A proline sits at the head of an acidic stretch of helix, followed by a histidine, glutamates and an aspartate. This is the site on the target, a DNA-binding MarR family transcriptional regulator from Deinococcus, and the binder is a 125-residue nanobody.

Target sequence: MSRVLTQAEARVLRALRDGAELTRHTRVERGPYYLMQGRRLSMPLVKQLEEKRLIAPDQSRGSTTTSYTLTPAGHEALEDLQEG

Starting design: EVQLVESGGGVVQPGGSLRLSCAASGFTVSTRAMYWYRQAAGIERELIAAIFTRGFIYYVDSVKGRFTISRDNSENTMYLQMNSLRAEDTGLYYCARRDGNGSGAGYGYPGLRSWGQGTLVTVSS

Predicted starting complex, target first:
Amino acid sequence: MSRVLTQAEARVLRALRDGAELTRHTRVERGPYYLMQGRRLSMPLVKQLEEKRLIAPDQSRGSTTTSYTLTPAGHEALEDLQEG
Amino acid sequence: EVQLVESGGGVVQPGGSLRLSCAASGFTVSTRAMYWYRQAAGIERELIAAIFTRGFIYYVDSVKGRFTISRDNSENTMYLQMNSLRAEDTGLYYCARRDGNGSGAGYGYPGLRSWGQGTLVTVSS
Repeated sequence: MSRVLTQAEARVLRALRDGAELTRHTRVERGPYYLMQGRRLSMPLVKQLEEKRLIAPDQSRGSTTTSYTLTPAGHEALEDLQEG
Repeated sequence: EVQLVESGGGVVQPGGSLRLSCAASGFTVSTRAMYWYRQAAGIERELIAAIFTRGFIYYVDSVKGRFTISRDNSENTMYLQMNSLRAEDTGLYYCARRDGNGSGAGYGYPGLRSWGQGTLVTVSS
């Protein structure tokens, strides 16, 4: 498992730490899409963060929307990134 | 050299309280993420609480609302206030410091190089 974050991954984790909301949206006959701060994030980016267990789905916000939260491991990853 | 010394364990009745201390030397407690783990007989050590440098605090569900993690830089000590203790809280309690920079790992992998010796908490009627 890689312990190095890409710049894109770090930006997402910092945003979550600072209170931004990341949501997954599901639709009939289409794949899900991910939004943060009004912008789409690529599925591979979000999936990689999930696979590293740095983010996790929180409670559903409705039948088609799920929010994500920063895990303790995500907090650890950000602290490791800032220590020098 | 980094050292951690746990203290404050003892025997208490269910519903009782204890405060554990984790005295640190070789670093300042506020500059690293720090953790409490516990280990019951025959079970792997489990994370129960964490405090991060920016102040985020994590608890496992089984202790949430009953245990409080804190730290005091003037004493260079982390604390675990344990209230409403239950028999299942019995075990050896350890503090640990996150070891970053070159040896850090994601949650659930070895990246912690500094452990204390543990302090025993026994909750019995």

Every structure here is modelled, and every effect on binding is computed from those models rather than measured. Numbering runs sequentially along each chain, without an antibody scheme, and residues belong to the binder unless marked as the target's.

At the start, CDR2 lies along the helix from target P72 to E79. In CDR1, Y35 hydrogen-bonds to target E76 and R32 pairs with target E83, while CDR3 reaches the helix through R98 and Y107. Each candidate is made from the best design so far, the incumbent, and ranked against it.

## Candidate 1: F52Q, G104Y

F52 in CDR2 rests against target P72, H75, E76 and E79, while G104 in CDR3 grazes target R3 and D80. The prediction is that these swaps greatly weaken binding. No reliable pose emerges. Trading a broad ring for a flexible amide is a plausible cause, but the added bulk at 104 could also contribute.

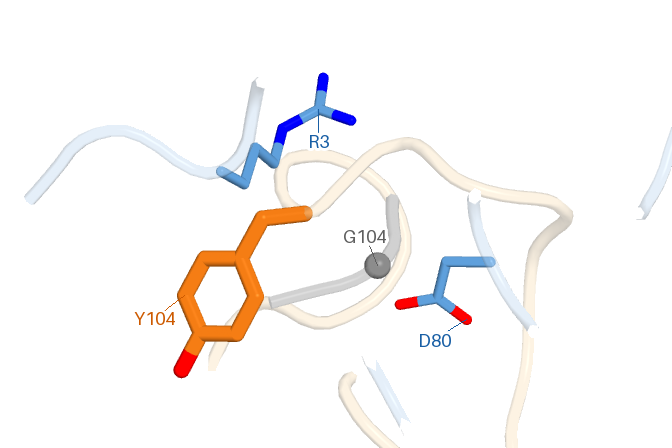
G104Y in overlay near target R3 and D80, with the old side chain gray, the new one orange and target residues blue. Only one of the repeated predictions is pictured each time, with dashes for its possible hydrogen bonds; the discussion ignores those that don't recur across predictions.

## Candidate 2: F52N, T53N, F56H

All three positions lie in CDR2, where F52 covers the helix, T53 hydrogen-bonds to target E79 and F56 leans on target H75. The computed outcome is a much less stable complex, with no dependable placement of the binder. More polar side chains probably cost the loop packing surface, though no single swap can be blamed.

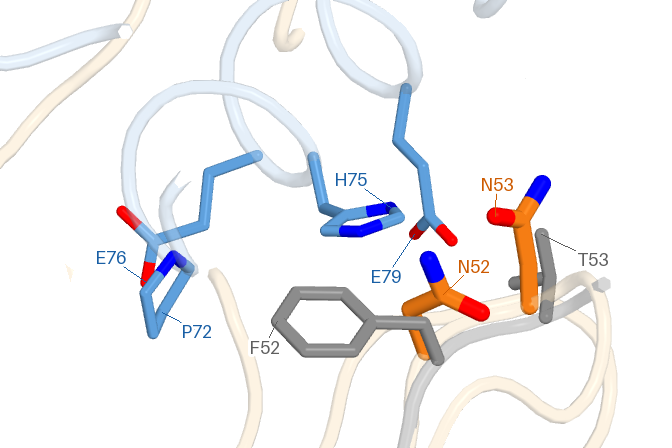
F52N and T53N in overlay beside target P72, H75, E76 and E79.

## Candidate 3: G100D, Y109G

In CDR3, G100 brushes target D80 and E83, and Y109 has no consistent partner. The swaps leave the nanobody a stronger predicted binder, and both are carried forward.

D100 makes no lasting contact and G109 only skims target R3 and D80, but the pose shifts. Framework L47 now meets target P72, Y107 reaches target L5, and the G108 backbone hydrogen-bonds to target D80. In exchange, target E76 loses its F52 packing and R98 salt bridge, and Y107 leaves target A73. The benefit seems to come from reseating the binder, which either swap might cause.

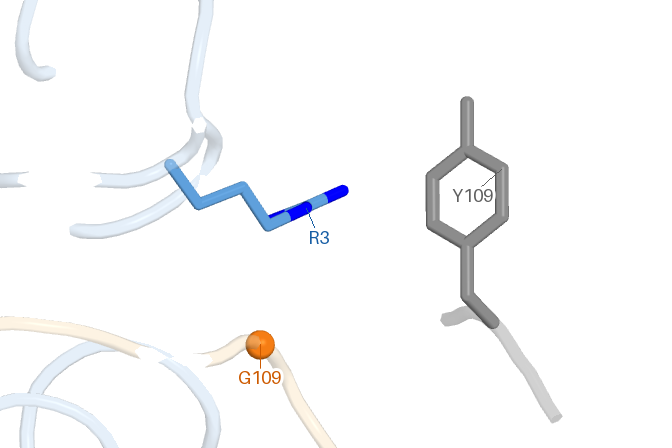
Y109G in overlay near target R3.

## Candidate 4: R98W, G106Q, Y107M

Within CDR3, R98 lies against target E76 and pairs with target D80, G106 grazes target D80 and L81, and Y107 nestles among target R3, L5, L54, E76 and A77. Applied to the incumbent, the swaps strongly disfavor predicted binding. The pose is unresolved. Losing either the charge pair or the tyrosine ring could explain this, as could crowding at 106.

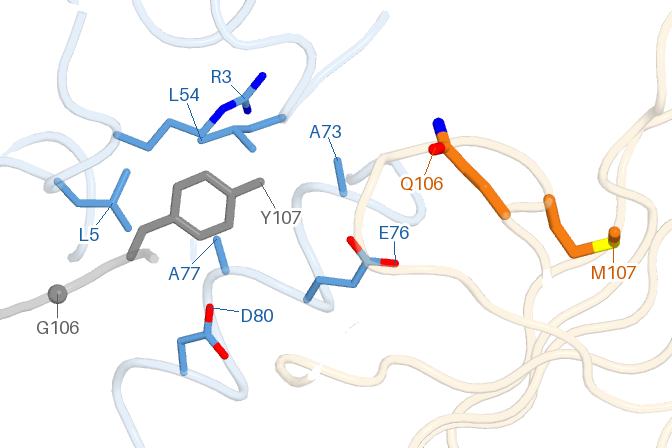
Y107M and G106Q in overlay among target R3, L5, L54, E76, A77 and D80.

## Candidate 5: I57T

I57 sits in CDR2 without a persistent target contact. The expectation is that I57T strengthens binding, and it joins the incumbent. T57 only brushes target H75, so the contacts do not explain the gain.

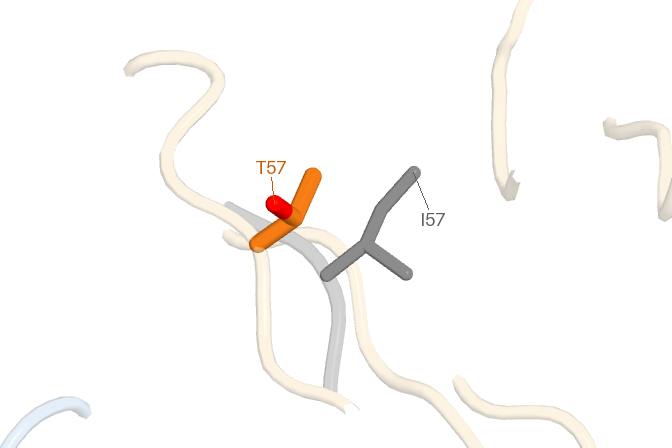
I57T, with no target residue near enough to draw.

## Candidate 6: F52Y, F56N, N101P

F52 covers target P72, H75 and E79, F56 lies against target R17 and H75, and N101 in CDR3 skims target D80. Together the swaps stabilize the modelled complex, and all three are kept.

Y52 stays on target H75 and E79. N56 preserves the old packing partners and adds a hydrogen bond to target H75, while R54 settles against target R17. P101 still only skims target D80. The new hydrogen bond may help, as may a loop stiffened by proline, but their shares cannot be separated.

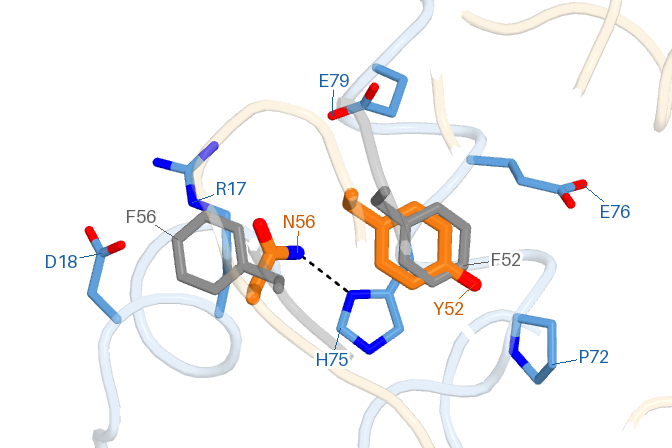
F52Y and F56N beside target R17, P72, H75 and E79.

## Candidate 7: N56R

N56 touches target R17 and H75 and hydrogen-bonds to the histidine. N56R leaves the nanobody a much weaker binder in the prediction. R56 lies against target R17 and bonds to its backbone, but gives up target H75. That loss, along with a positive charge placed beside another, probably outweighs the new bond.

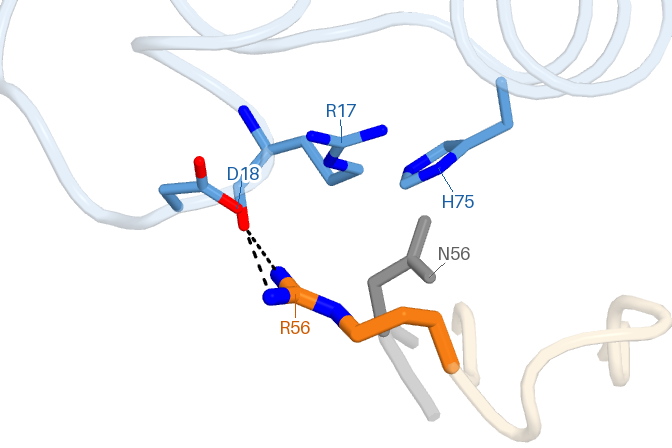
N56R beside target R17, D18 and H75.

## Candidate 8: Y52S

The Y52 ring spans target H75 and E79. Applied to the incumbent, Y52S is predicted to disfavor binding heavily, and no trustworthy pose results. Serine keeps a hydroxyl but lacks the ring and its reach, so this lone swap suggests that the position needs aromatic bulk.

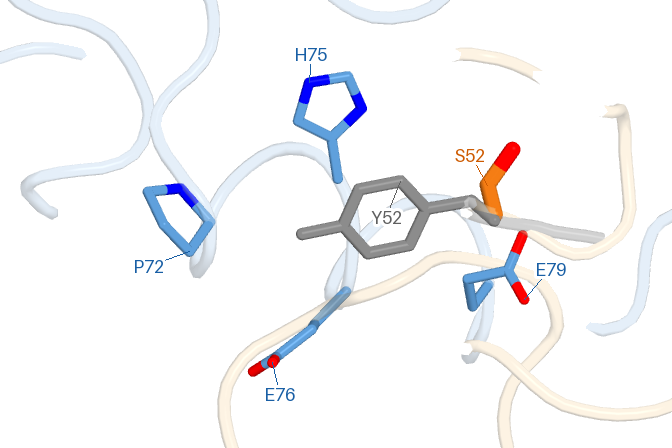
Y52S in overlay against target P72, H75, E76 and E79.

## Candidate 9: T53D

T53 sits against target E79 and hydrogen-bonds to it. The prediction is that T53D sharply weakens binding.

D53 still touches target E79, with a backbone hydrogen bond, but brings carboxylate close to carboxylate. Elsewhere R98 gains salt bridges to target E76 and E79, and the S103 backbone bonds to target R3, while Y107 slips off target L5 and L54. Repulsion and lost hydrophobic packing likely cost more than the added polar contacts repay.

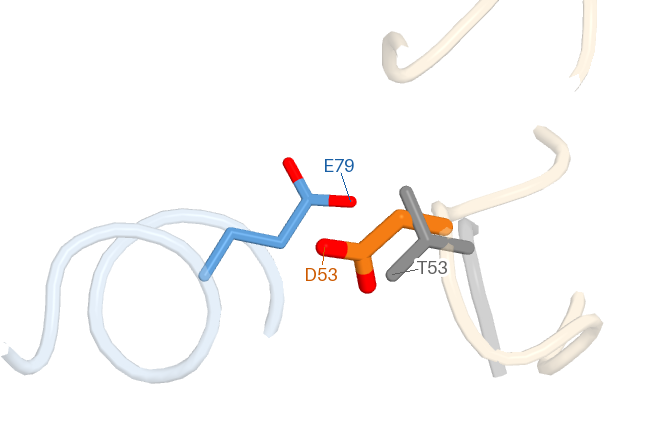
T53D next to target E79.

## Candidate 10: Y52H, G109A

Y52 rests on target H75 and E79, and G109 lightly touches target R3 and D80. The computed outcome is a severely destabilized complex whose geometry is uncertain. Histidine may be too small and polar a ring for position 52, although the alanine's effect is not isolated.

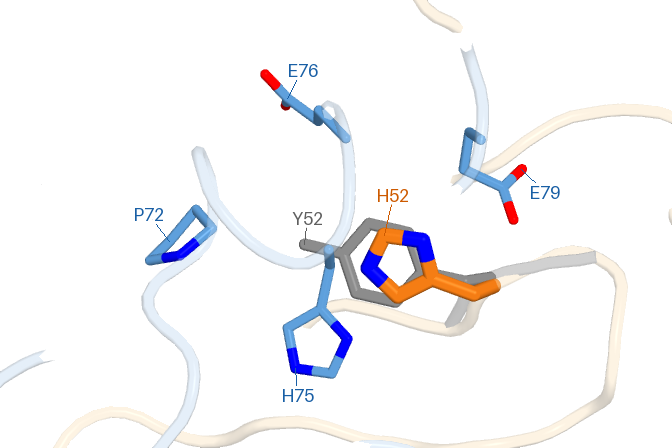
Y52H in overlay beside target P72, H75, E76 and E79.

## Candidate 11: R98F, G108A

Both residues hold target D80, R98 by a salt bridge and G108 through its backbone, and R98 also lies on target E76. The swaps leave a far weaker predicted binder with no credible pose. Phenylalanine cannot pair with an acid, and a methyl at 108 may distort the backbone. Either could undo the hold on target D80.

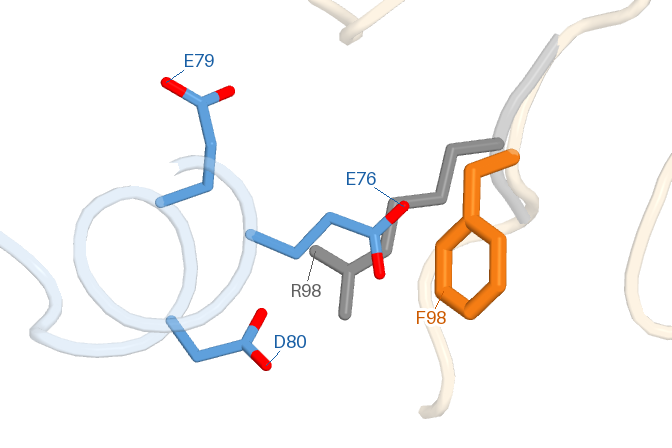
R98F in overlay near target E76, E79 and D80.

## Candidate 12: Y52F, N56Y, G109Y

Y52 covers target H75 and E79, N56 touches target R17 and bonds to target H75, and G109 grazes target R3 and D80. Applied to the incumbent, this set disfavors modelled binding, though less drastically than the preceding candidate.

F52 adds contact with target P72. Y56 keeps its packing but hydrogen-bonds to target D18 instead of H75, Y109 finds no regular partner, and R54 loses its packing against target R17. The changes around 56 may be responsible, but so may the return of tyrosine at 109.

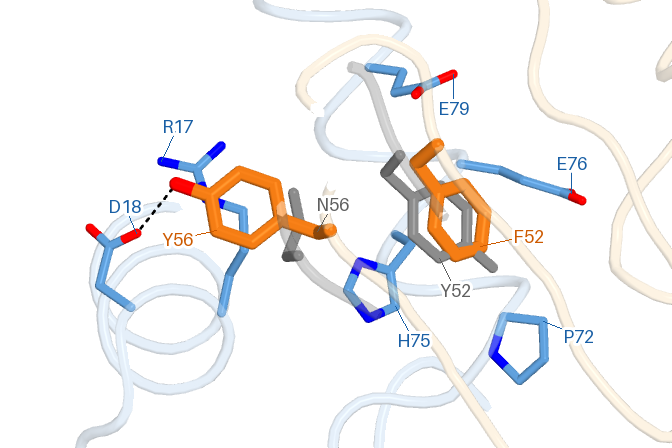
Y52F and N56Y beside target R17, D18, P72, H75 and E79.

## Candidate 13: R54D, P101Y, G109W

R54 in CDR2 lies against target R17 despite their like charges, pairs with target E83 and bonds to the backbone of target G84. P101 skims target D80, and G109 skims target R3 and D80. The expectation is that the swaps weaken binding greatly. The binder cannot be placed with confidence. Aspartate might suit target R17, but it would likely repel target E83, and the large rings added to CDR3 are suspects too.

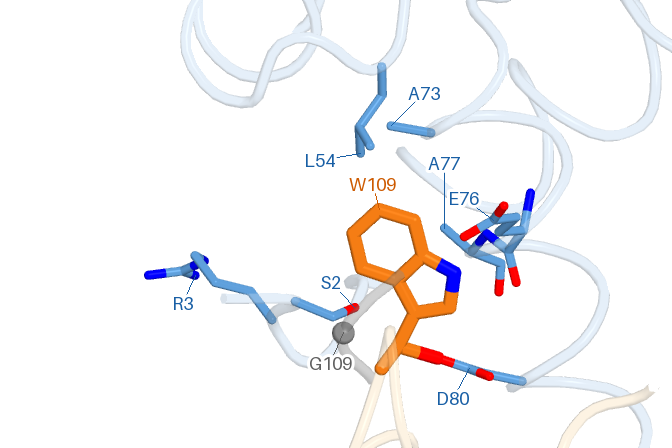
G109W with target R3, L54, E76, A77 and D80.

## Candidate 14: S103D

S103 in CDR3 has no sustained contact with the target. S103D strongly destabilizes the computed complex, and no convincing pose remains. The contacts offer no explanation, though another negative charge near an acidic surface, or an altered loop shape, is conceivable.

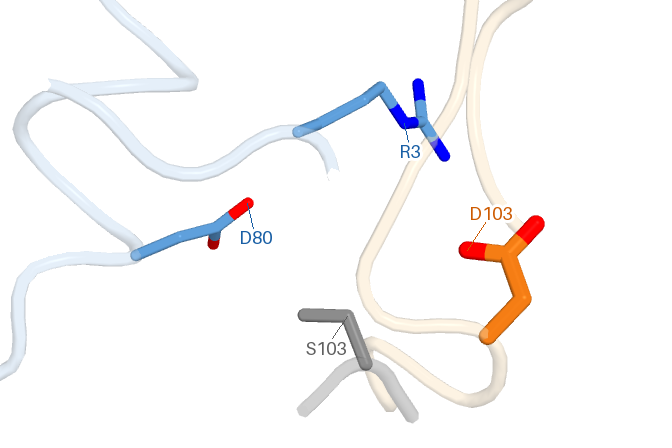
S103D in overlay near target R3 and D80.

## Candidate 15: A33N, T53H, Y107V

A33 in CDR1 grazes target E79, to which T53 hydrogen-bonds. Y107 now sits among target R3, V4, L5, L54 and A77, bonded backbone to backbone with target R3. The swaps leave the nanobody a much poorer predicted binder, without a settled pose. Valine is probably too short to fill the tyrosine's place, and the larger residues at 33 and 53 may crowd target E79.

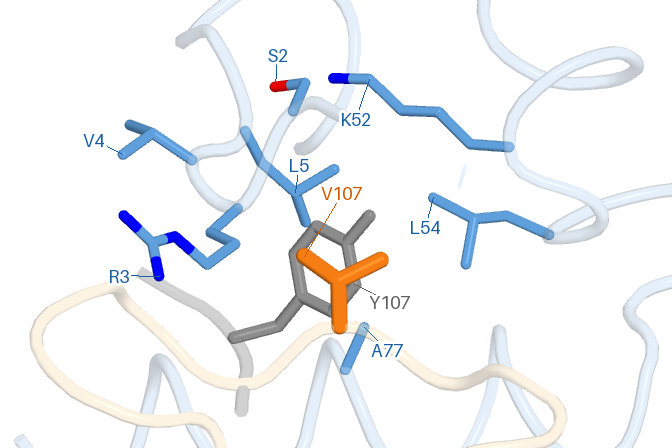
Y107V among target R3, V4, L5, L54 and A77.

## Candidate 16: Y58W

Y58 in CDR2 lies against target P72. Applied to the incumbent, Y58W is roughly neutral for predicted binding and is not kept. W58 retains the proline contact and reaches target H75, while Y107 loses target L5, so gain and loss may cancel.

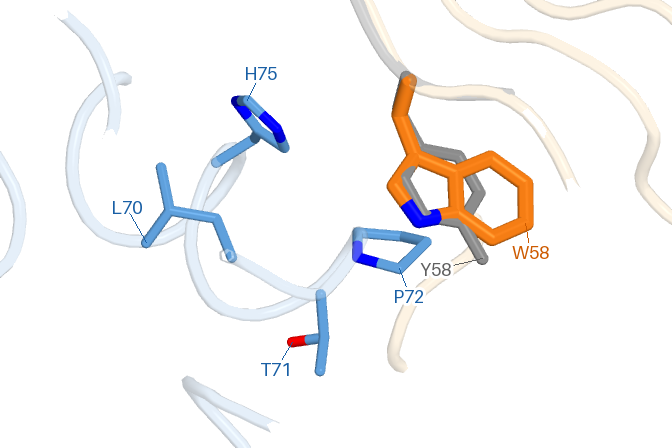
Y58W beside target L70, T71, P72 and H75.

## Candidate 17: Y52T

Y52 again starts from its seat on target H75 and E79. The prediction is that Y52T weakens binding by a wide margin, and the model finds no firm pose. As with serine, a small hydroxyl-bearing side chain appears unable to replace the ring.

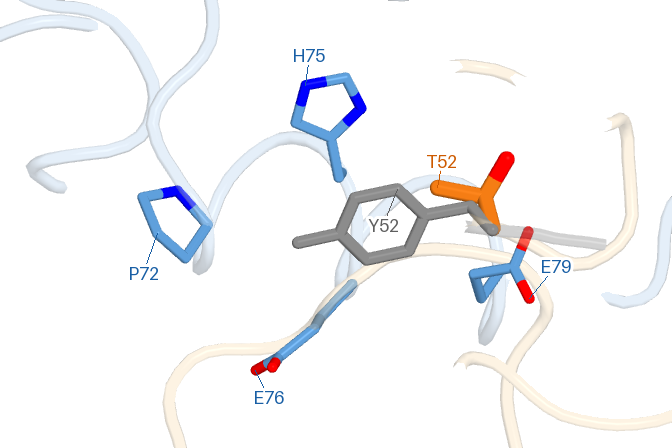
Y52T in overlay against target P72, H75, E76 and E79.

## Candidate 18: G109Q

G109 makes only glancing contact with target R3 and D80. G109Q leaves the modelled complex about as stable as before, so the incumbent stands. Q109 holds no steady contact, which suggests that this position does not strictly need glycine.

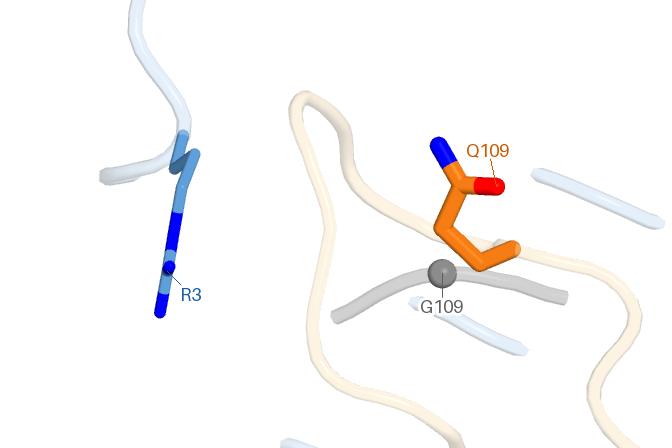
G109Q near target R3.

## The overall best

Candidate 6 is the best design, carrying G100D, Y109G, I57T, F52Y, F56N and N101P. It ranks far above the start in predicted binding, and its interface is modelled with moderate confidence.

Final sequence: EVQLVESGGGVVQPGGSLRLSCAASGFTVSTRAMYWYRQAAGIERELIAAIYTRGNTYYVDSVKGRFTISRDNSENTMYLQMNSLRAEDTGLYYCARRDDPGSGAGYGGPGLRSWGQGTLVTVSS

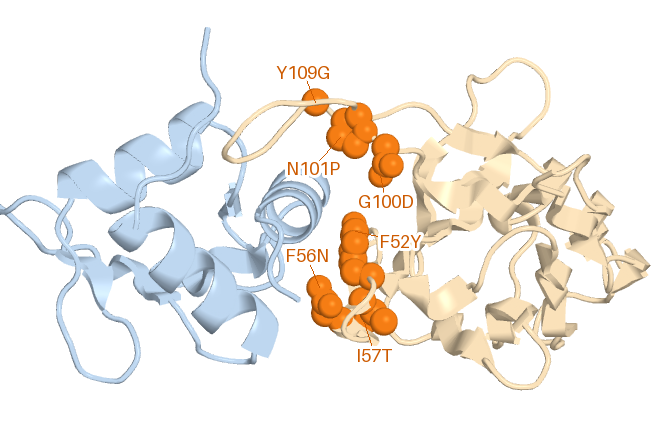
The whole final complex, with the target pale blue, the binder pale orange and side chains that differ from the start as orange spheres.

## What this target wants

Along the helix, the predictions favor tyrosine or phenylalanine at 52 to cover target H75 and E79, and threonine at 53 as a neutral hydrogen-bond donor to target E79. At 56 they favor asparagine, bonded to target H75, although it enters only alongside other swaps. Tyrosine and tryptophan serve about equally at 58, over target P72.

The target's acids are met by positive charges and donors: Y35 and R113 at target E76, R98 and the G108 backbone at target D80, and R54 at target E83. Y107 supplies a large ring to the hydrophobic patch of target V4, L5, L54 and A77. Keeping R54, R98, Y107 and G108 is the safer reading, with the caveat that each is only ever replaced in combination.

The predictions argue most clearly against small polar residues at 52, aspartate at 53 or 103, and arginine at 56. Positions with little direct contact also deserve care: 109 tolerates glutamine, yet single swaps at 57 and 103 both change predicted binding.